# Edits to a minibinder against a CpsB/CapC family phosphatase

The surface covered by the binder was a largely helical patch of aromatic side chains, bordered by histidines, lysines and a glutamate. It lay near the start of the target sequence, taken from a CpsB/CapC family capsule biosynthesis tyrosine phosphatase of Priestia megaterium. All structures were generated computationally, and the effects on binding were predicted from them rather than measured.

Target sequence: MSEPECHPYFLEHKNALYKFVKKGAIVQLSSDSIIGKNGKPAKKAAMQFIERNLAHVIASGASLDNYKQHSLRQAYDVITKEKGAETAQLLMQNAEATFNGQGIQILPPERIKKTKFLGIF

Starting minibinder, 72 residues: HPPPVTKRVRARHEGRDVLFVFRFDPATKQLPVIIFIRDPGEPEPVELVRLLYFADDPDAKAREVISIILNS

Modelled complex:
Amino acid sequence: MSEPECHPYFLEHKNALYKFVKKGAIVQLSSDSIIGKNGKPAKKAAMQFIERNLAHVIASGASLDNYKQHSLRQAYDVITKEKGAETAQLLMQNAEATFNGQGIQILPPERIKKTKFLGIF
Amino acid sequence: HPPPVTKRVRARHEGRDVLFVFRFDPATKQLPVIIFIRDPGEPEPVELVRLLYFADDPDAKAREVISIILNS
């Protein structure tokens, strides 16, 4: 249920996620947030995290038994449309590499600026 | 090979309850971290974030993660 893009803590403490990533964290986002099921604010935040290199893996938001491949495929389609095929391919490669215990390519993380979130202000 | 080790740390920050769950796997040196938070008046905590680290020293990394939350 809970995703970093959904909780007001990260809106109040924007640097916390950046600090985790700067210190080597790999961050997972929910596919439901990307496809809009968690509402417009969550989708907007998720796409911003992707833009700023603060998210590296997309997952189905799964419980232990949840292999919901439909929402994952839909999320990659949204990312392809809104951020480009190269971004979606990188996130797919990262998920596969993480599953296989391999390293991933980490692009330099960027801070989130408040002026880019005028609708959140 | 030794099995993964789970460590739970509870803290309070800005009136919220915070639970860190660290699950270190010595075989892969992977350290998944789940952070839960409970706002005042809420009956149940919610998952704030899932992080994955690769750590040679999981206790030192755990202290670093906790510090980032508590100093935010």

The binder met this patch with its strands and a helix. Its Ile35, Ile37, Leu48, Val49, Leu51, Ile68 and Ile69 formed a nonpolar face over target Tyr9, Phe10, Phe20 and their neighbours. Binder Arg16 formed a salt bridge with target Glu12, and binder Glu14 hydrogen-bonded to target His13. Each mutant was made from the running best and compared with it.

## Y53I

Per the model, binding after Y53I moved upward relative to the starting design. On the binder's fourth strand, Tyr53 had hydrogen-bonded to the backbone of target Phe20 and rested against Gly24 and Ala25, whereas isoleucine only grazed target Lys23. The binder shifted, bringing its Arg16 onto target Tyr9 and its Val49 onto target Met1 and Phe20, while giving up contacts with target Pro4 and His7 and a backbone hydrogen bond to Ile26. The benefit probably came from this repositioning. Y53I was carried forward.

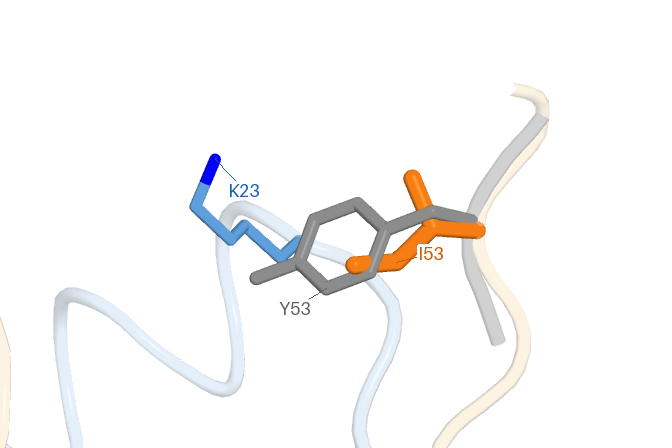
Y53I near target Lys23, with the old binder laid onto the new pose, the old side chain gray, the new one orange and target residues blue. These views use one predicted model apiece and draw its polar contacts as dashes; the text counts only contacts that most of the models share.

## S72N

Applied to this binder, S72N was predicted to be detrimental to binding. The binder's terminal Ser72 had made a backbone hydrogen bond to target His13 and lain against Ala16. Asparagine replaced both with a backbone hydrogen bond to target Lys19, suggesting that the larger residue settled less closely against the helix. Serine was retained.

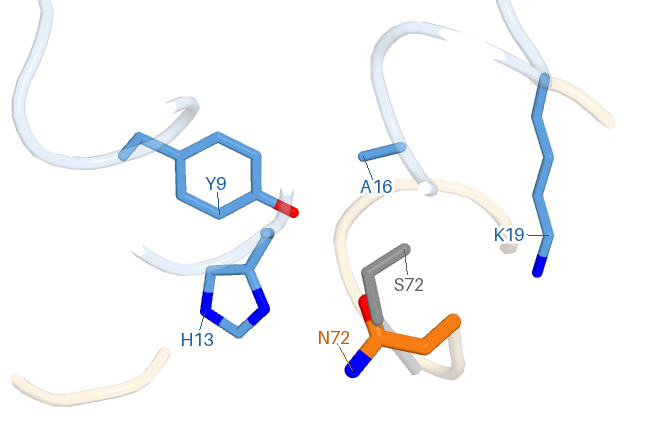
S72N with target Tyr9, His13, Ala16 and Lys19.

## I68L

Predicted affinity following I68L turned out much lower. Ile68, on the binder's helix, had nestled among target Ala16, Lys19, Phe20 and Lys23, and the mutant could not be placed reliably. Leucine has the same volume but branches farther from the backbone, so the site appeared sensitive to shape.

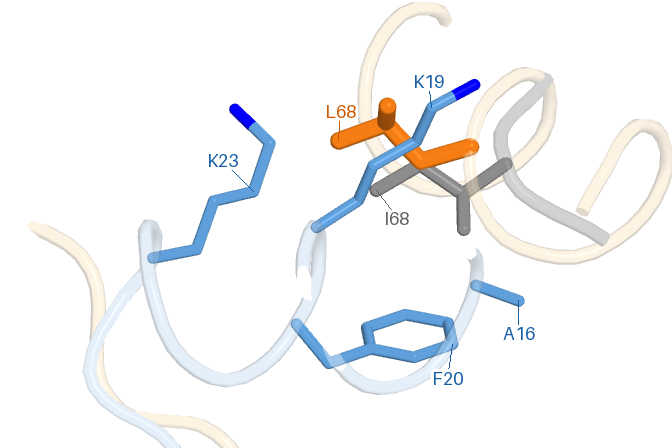
I68L overlaid on the earlier pose, with target Ala16, Lys19, Phe20 and Lys23.

## I68E

For I68E, the model expected binding to fall sharply. No dependable bound arrangement emerged. Although glutamate could in principle pair with target Lys19 or Lys23, it would also put a charge against Ala16 and Phe20, and it probably could not reproduce the nonpolar fit of isoleucine.

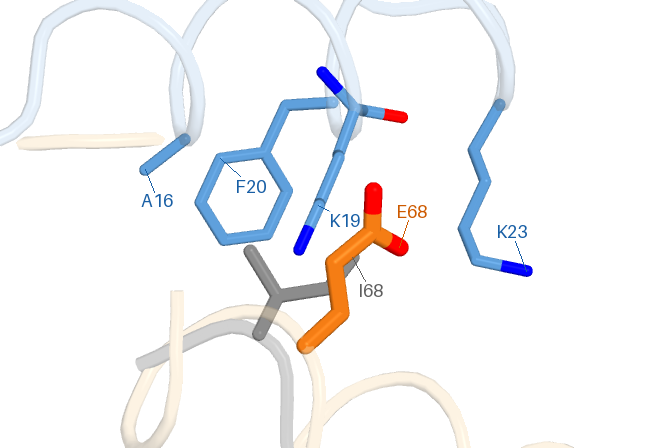
I68E overlaid on the earlier pose, with target Ala16, Lys19, Phe20 and Lys23.

## V65W

Modelled binding after V65W moved far below that of the running best. Val65, on the binder's helix, had only brushed target Phe20 and Lys23, and tryptophan left the binder's position uncertain. Light contact did not necessarily mean spare room, and the bulky indole may have held the surfaces apart.

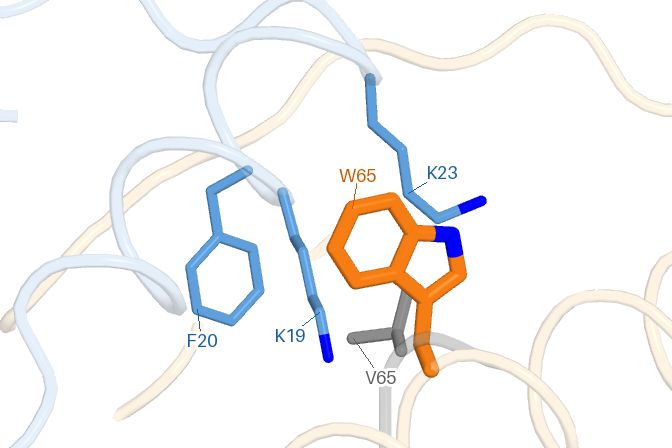
V65W superimposed on the earlier pose, beside target Lys19, Phe20 and Lys23.

## E14D

E14D was predicted to be strongly detrimental to binding the target. In this binder loop, aspartate kept both the hydrogen bond to target His13 and the proximity to the like-charged target Glu12. The side chain was shorter by a methylene group, but the contacts did not explain the loss.

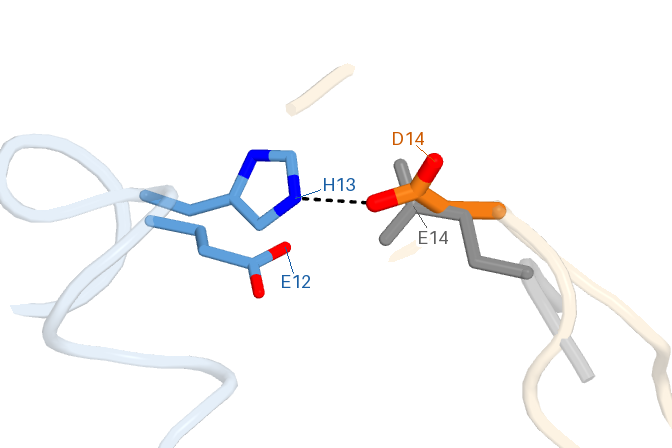
E14D beside target Glu12 and His13.

## D39E and V49A

Computed affinity following D39E and V49A turned out lower. Binder residue 39, in a loop, stayed against target Pro8. On the fourth strand, binder Val49 had covered target Met1, Phe10 and Phe20, whereas alanine scarcely reached Met1 and Phe20. Reduced nonpolar packing was a plausible cause, although the two edits were not separated.

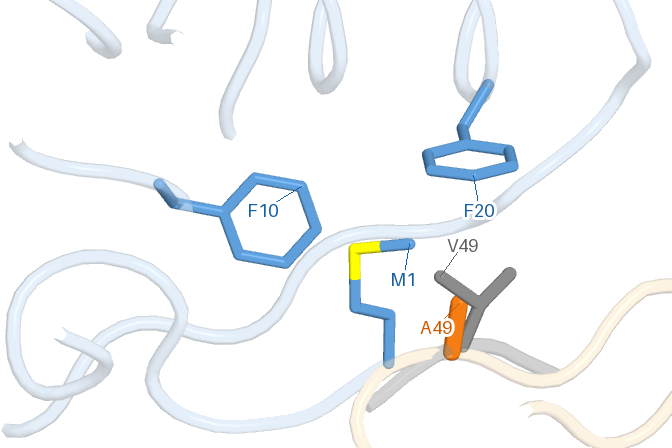
V49A with target Met1, Phe10 and Phe20.

## R16K

For R16K, the model expected a steep fall in binding. Arg16, on the binder's second strand, had lain against target Tyr9 while pairing with Glu12, and the mutant had no well-defined placement. Lysine preserved the charge, which suggested that arginine's reach or flat guanidinium group also mattered.

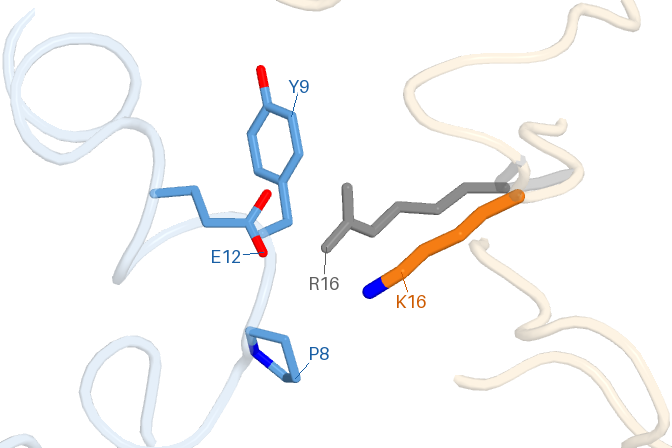
R16K overlaid on the earlier pose, with target Pro8, Tyr9 and Glu12.

## H13A and V49A

Per the model, binding after H13A and V49A moved sharply downward. The binder's own His13, on its first strand, had made only glancing contact with target Tyr9, while its Val49 had met target Met1, Phe10 and Phe20. The mutant yielded no reliable complex. Trimming both side chains may have removed too much contact surface, but neither edit could be blamed alone.

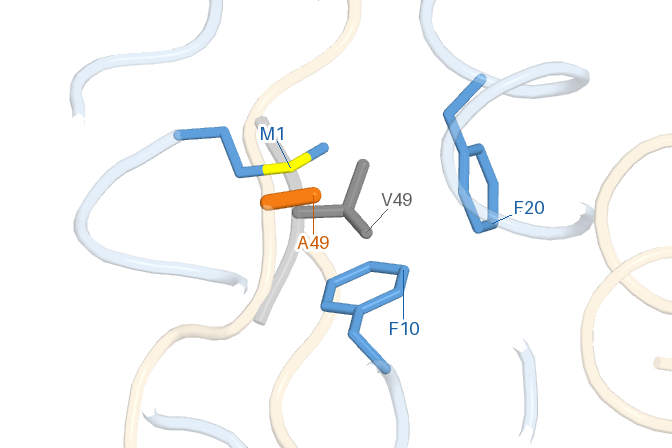
V49A superimposed on the earlier pose, near target Met1, Phe10 and Phe20.

## E14K

Applied to the running best, E14K was predicted to be highly detrimental to binding. Binder Glu14 had hydrogen-bonded to target His13 close to the negative Glu12. Reversing its charge might have relieved repulsion, yet the mutant could not be positioned with confidence. The particular geometry of glutamate may have counted for more than charge matching.

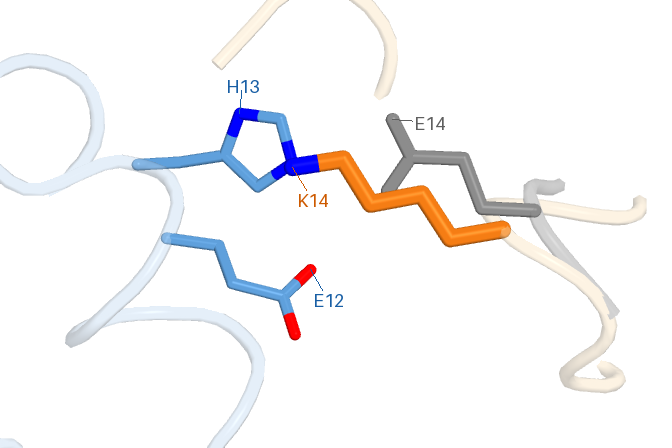
E14K overlaid on the earlier pose, beside target Glu12 and His13.

## I69F

Predicted affinity following I69F turned out far lower. At this position on the binder's helix, phenylalanine kept the backbone hydrogen bond to target Tyr9 and the packing against Tyr9 and Phe20. The binder moved, however, so that its His13 met target Tyr9 and its Leu52 regained packing and a backbone hydrogen bond with target Ile26. Binder Arg16, Ile35 and Val49 parted from target Tyr9, Phe20 and Met1, respectively. The rigid ring seemed to fit only at the expense of contacts elsewhere.

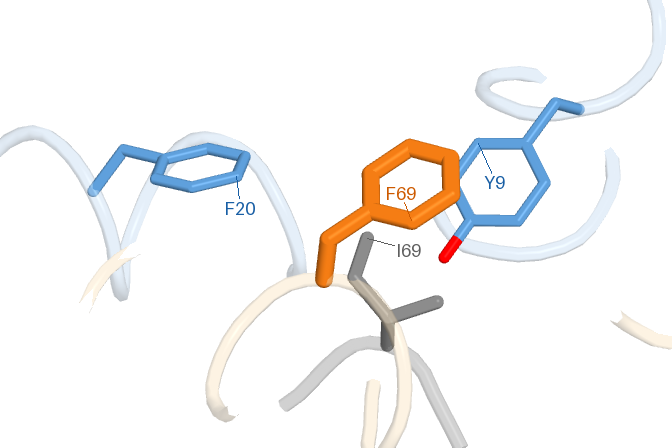
I69F with target Tyr9 and Phe20.

## I68M

For I68M, binding was expected to fall markedly. The packing of binder Ile68 against target Ala16, Lys19, Phe20 and Lys23 gave way to an unresolved interface. Together with leucine and glutamate, flexible methionine supported the inference that this site depended on isoleucine's compact, β-branched shape.

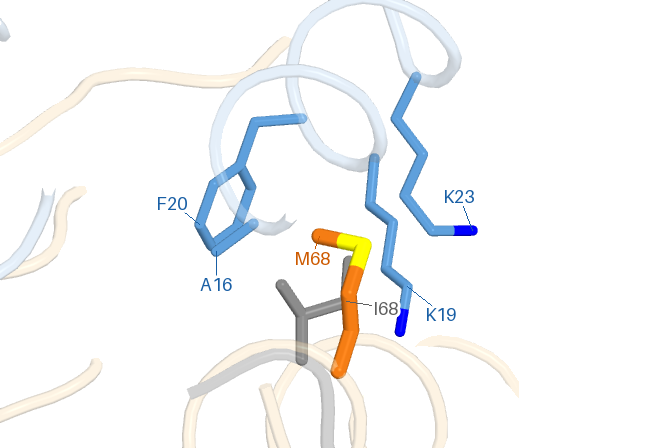
I68M overlaid on the earlier pose, with target Ala16, Lys19, Phe20 and Lys23.

## V49L

Relative to the running best, modelled binding after V49L moved steeply downward. No trustworthy placement was found. Leucine is nonpolar like valine, but its extra carbon may have crowded the space bounded by target Met1, Phe10 and Phe20.

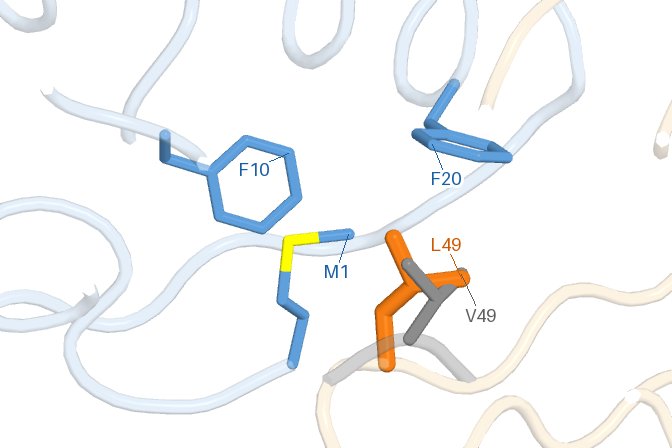
V49L superimposed on the earlier pose, among target Met1, Phe10 and Phe20.

## R16V

R16V was predicted to be severely detrimental to binding. The mutant's orientation on the target was uncertain. Valine generally suits a strand, but it could not form the salt bridge with target Glu12 and was probably too short to cover Tyr9 as arginine had.

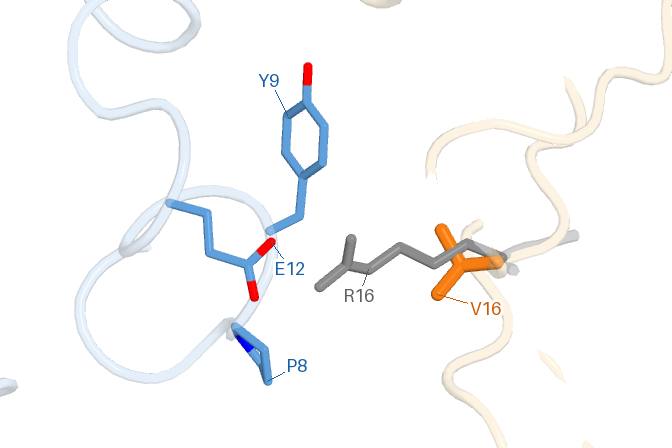
R16V overlaid on the earlier pose, with target Pro8, Tyr9 and Glu12.

## D39M and I69L

Computed affinity following D39M and I69L turned out much lower. Binder Asp39 had touched target Pro8, and binder Ile69 had engaged target Tyr9 and Phe20, but no dependable contacts could be assigned to the mutant. The lost loop charge, the altered branching on the helix, or both could have been responsible.

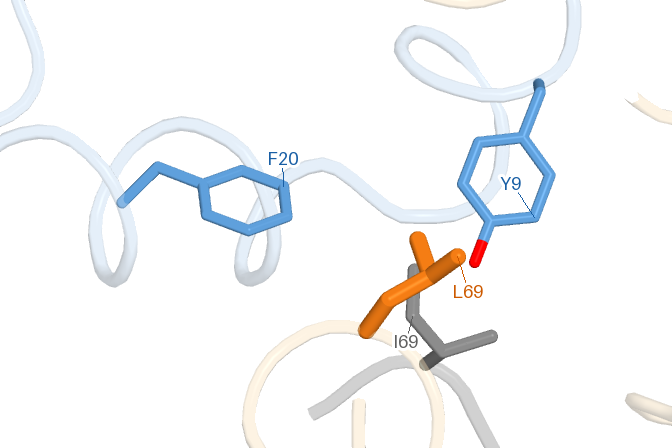
I69L with target Tyr9 and Phe20.

## E14D and I69F

For E14D with I69F, the model expected binding to fall substantially. Binder Asp14 stayed near target Glu12 but lost the hydrogen bond to His13, and binder Phe69 retained only packing against target Tyr9. The pose shifted, bringing binder His13 to target Tyr9 and binder Leu52 to the backbone of target Ile26. Binder Ile35 and Val49 left target Phe20, and Val49 also left target Met1. Each edit had been unfavorable alone, and neither compensated for the other.

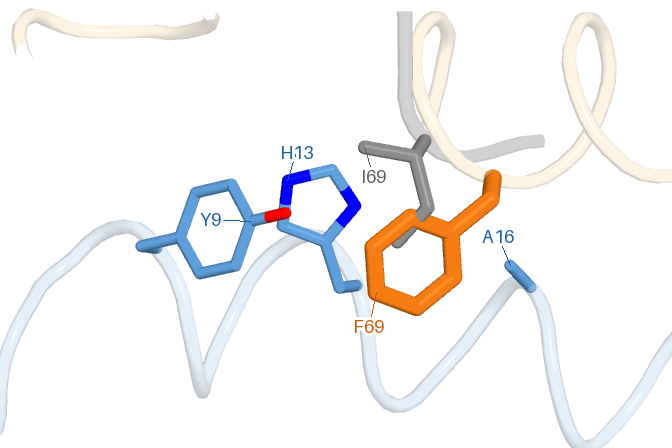
I69F with target Tyr9, His13 and Ala16, the old binder laid onto the new pose.

## R16L

Per the model, binding after R16L moved far downward. The complex could not be modelled with confidence. Leucine offered nonpolar surface for target Tyr9 but no charge for Glu12. Alongside lysine and valine, it suggested that binder position 16 needed arginine's combination of packing and ion pairing.

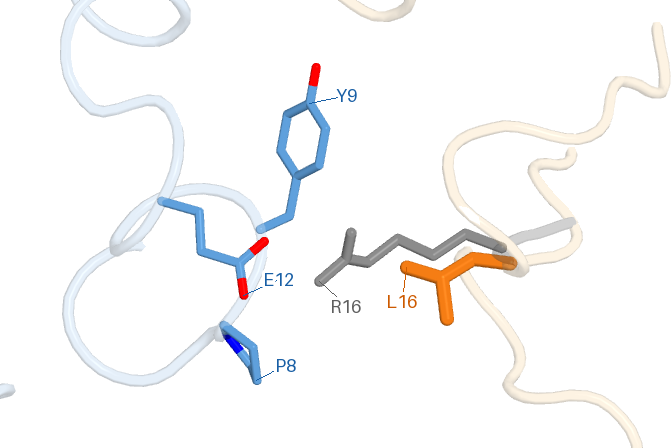
R16L with target Pro8, Tyr9 and Glu12.

## V49W

Applied to this binder, V49W was predicted to be very detrimental to binding. Valine's contacts with target Met1, Phe10 and Phe20 gave way to an ill-defined arrangement. As with leucine, the likeliest reading was that the site had little room for a larger side chain.

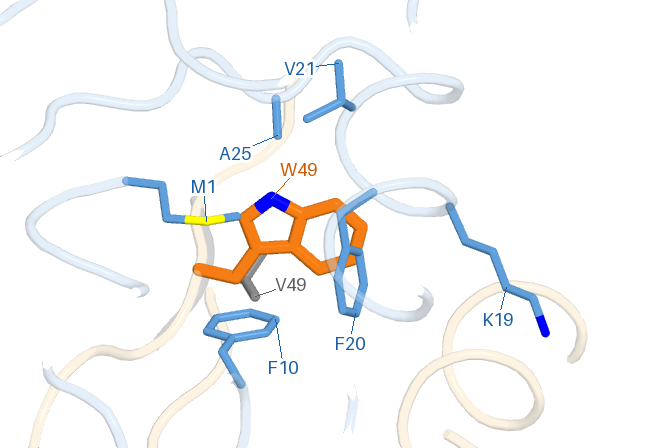
V49W overlaid on the earlier pose, with target Met1, Phe10, Lys19, Phe20, Val21 and Ala25.

## R23T and I69M

Predicted affinity following R23T and I69M turned out higher. Binder residue 23, on the second strand, had no persistent target contact before or after. Binder Met69 preserved the backbone hydrogen bond to target Tyr9 and the packing against Tyr9 and Phe20. Elsewhere, binder Ile37 regained target His7, and binder Ser72 added a hydrogen bond to target Lys19. Unbranched methionine may have adapted well to the aromatic rings, although its effect was not separated from that of R23T. Both edits were kept.

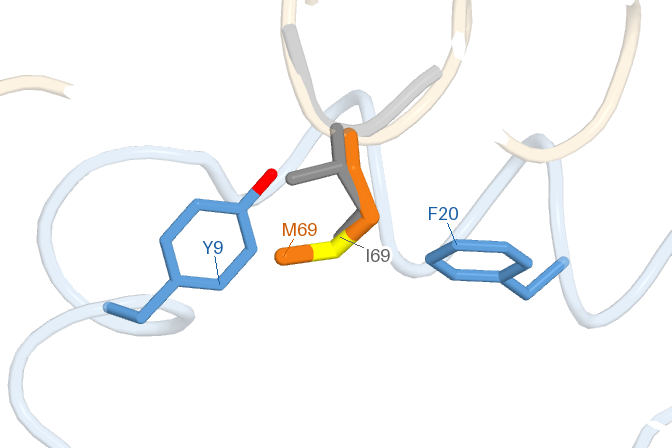
I69M with target Tyr9 and Phe20.

## The design carrying R23T, Y53I and I69M

This mutant was the best design overall. It had a confidently modelled interface and was predicted to bind far better than the starting design.

Final sequence: HPPPVTKRVRARHEGRDVLFVFTFDPATKQLPVIIFIRDPGEPEPVELVRLLIFADDPDAKAREVISIMLNS

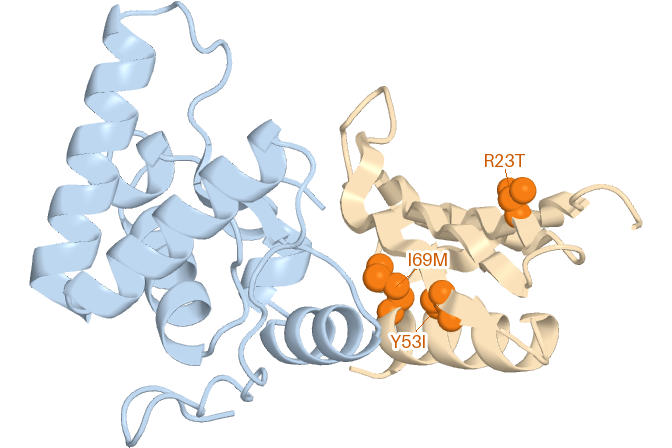
The final complex, with the target pale blue, the binder pale orange and the side chains that differ from the start as orange spheres.

The predictions favored a closely fitted nonpolar face over target Tyr9, Phe10 and Phe20. On the binder, this meant valine at 49 and isoleucine at 68, supported by the unedited Ile35, Ile37, Leu48 and Leu51. Isoleucine was preferred to tyrosine at 53, apparently through its effect on the pose, and position 69 accommodated isoleucine or, alongside Thr23, methionine. Around this face, the favored polar residues were binder Arg16 against target Tyr9 and Glu12, binder Glu14 against target His13, and a small serine at 72. Binder Glu64 also paired with target Lys23, although it was never varied.

The predictions argued against added bulk at binder positions 49 and 65, an aromatic ring at 69, and a negative charge at 68. They also cautioned against treating similar residues as interchangeable on this surface, since E14D, R16K, V49L and I68L each preserved chemical character yet greatly weakened predicted binding.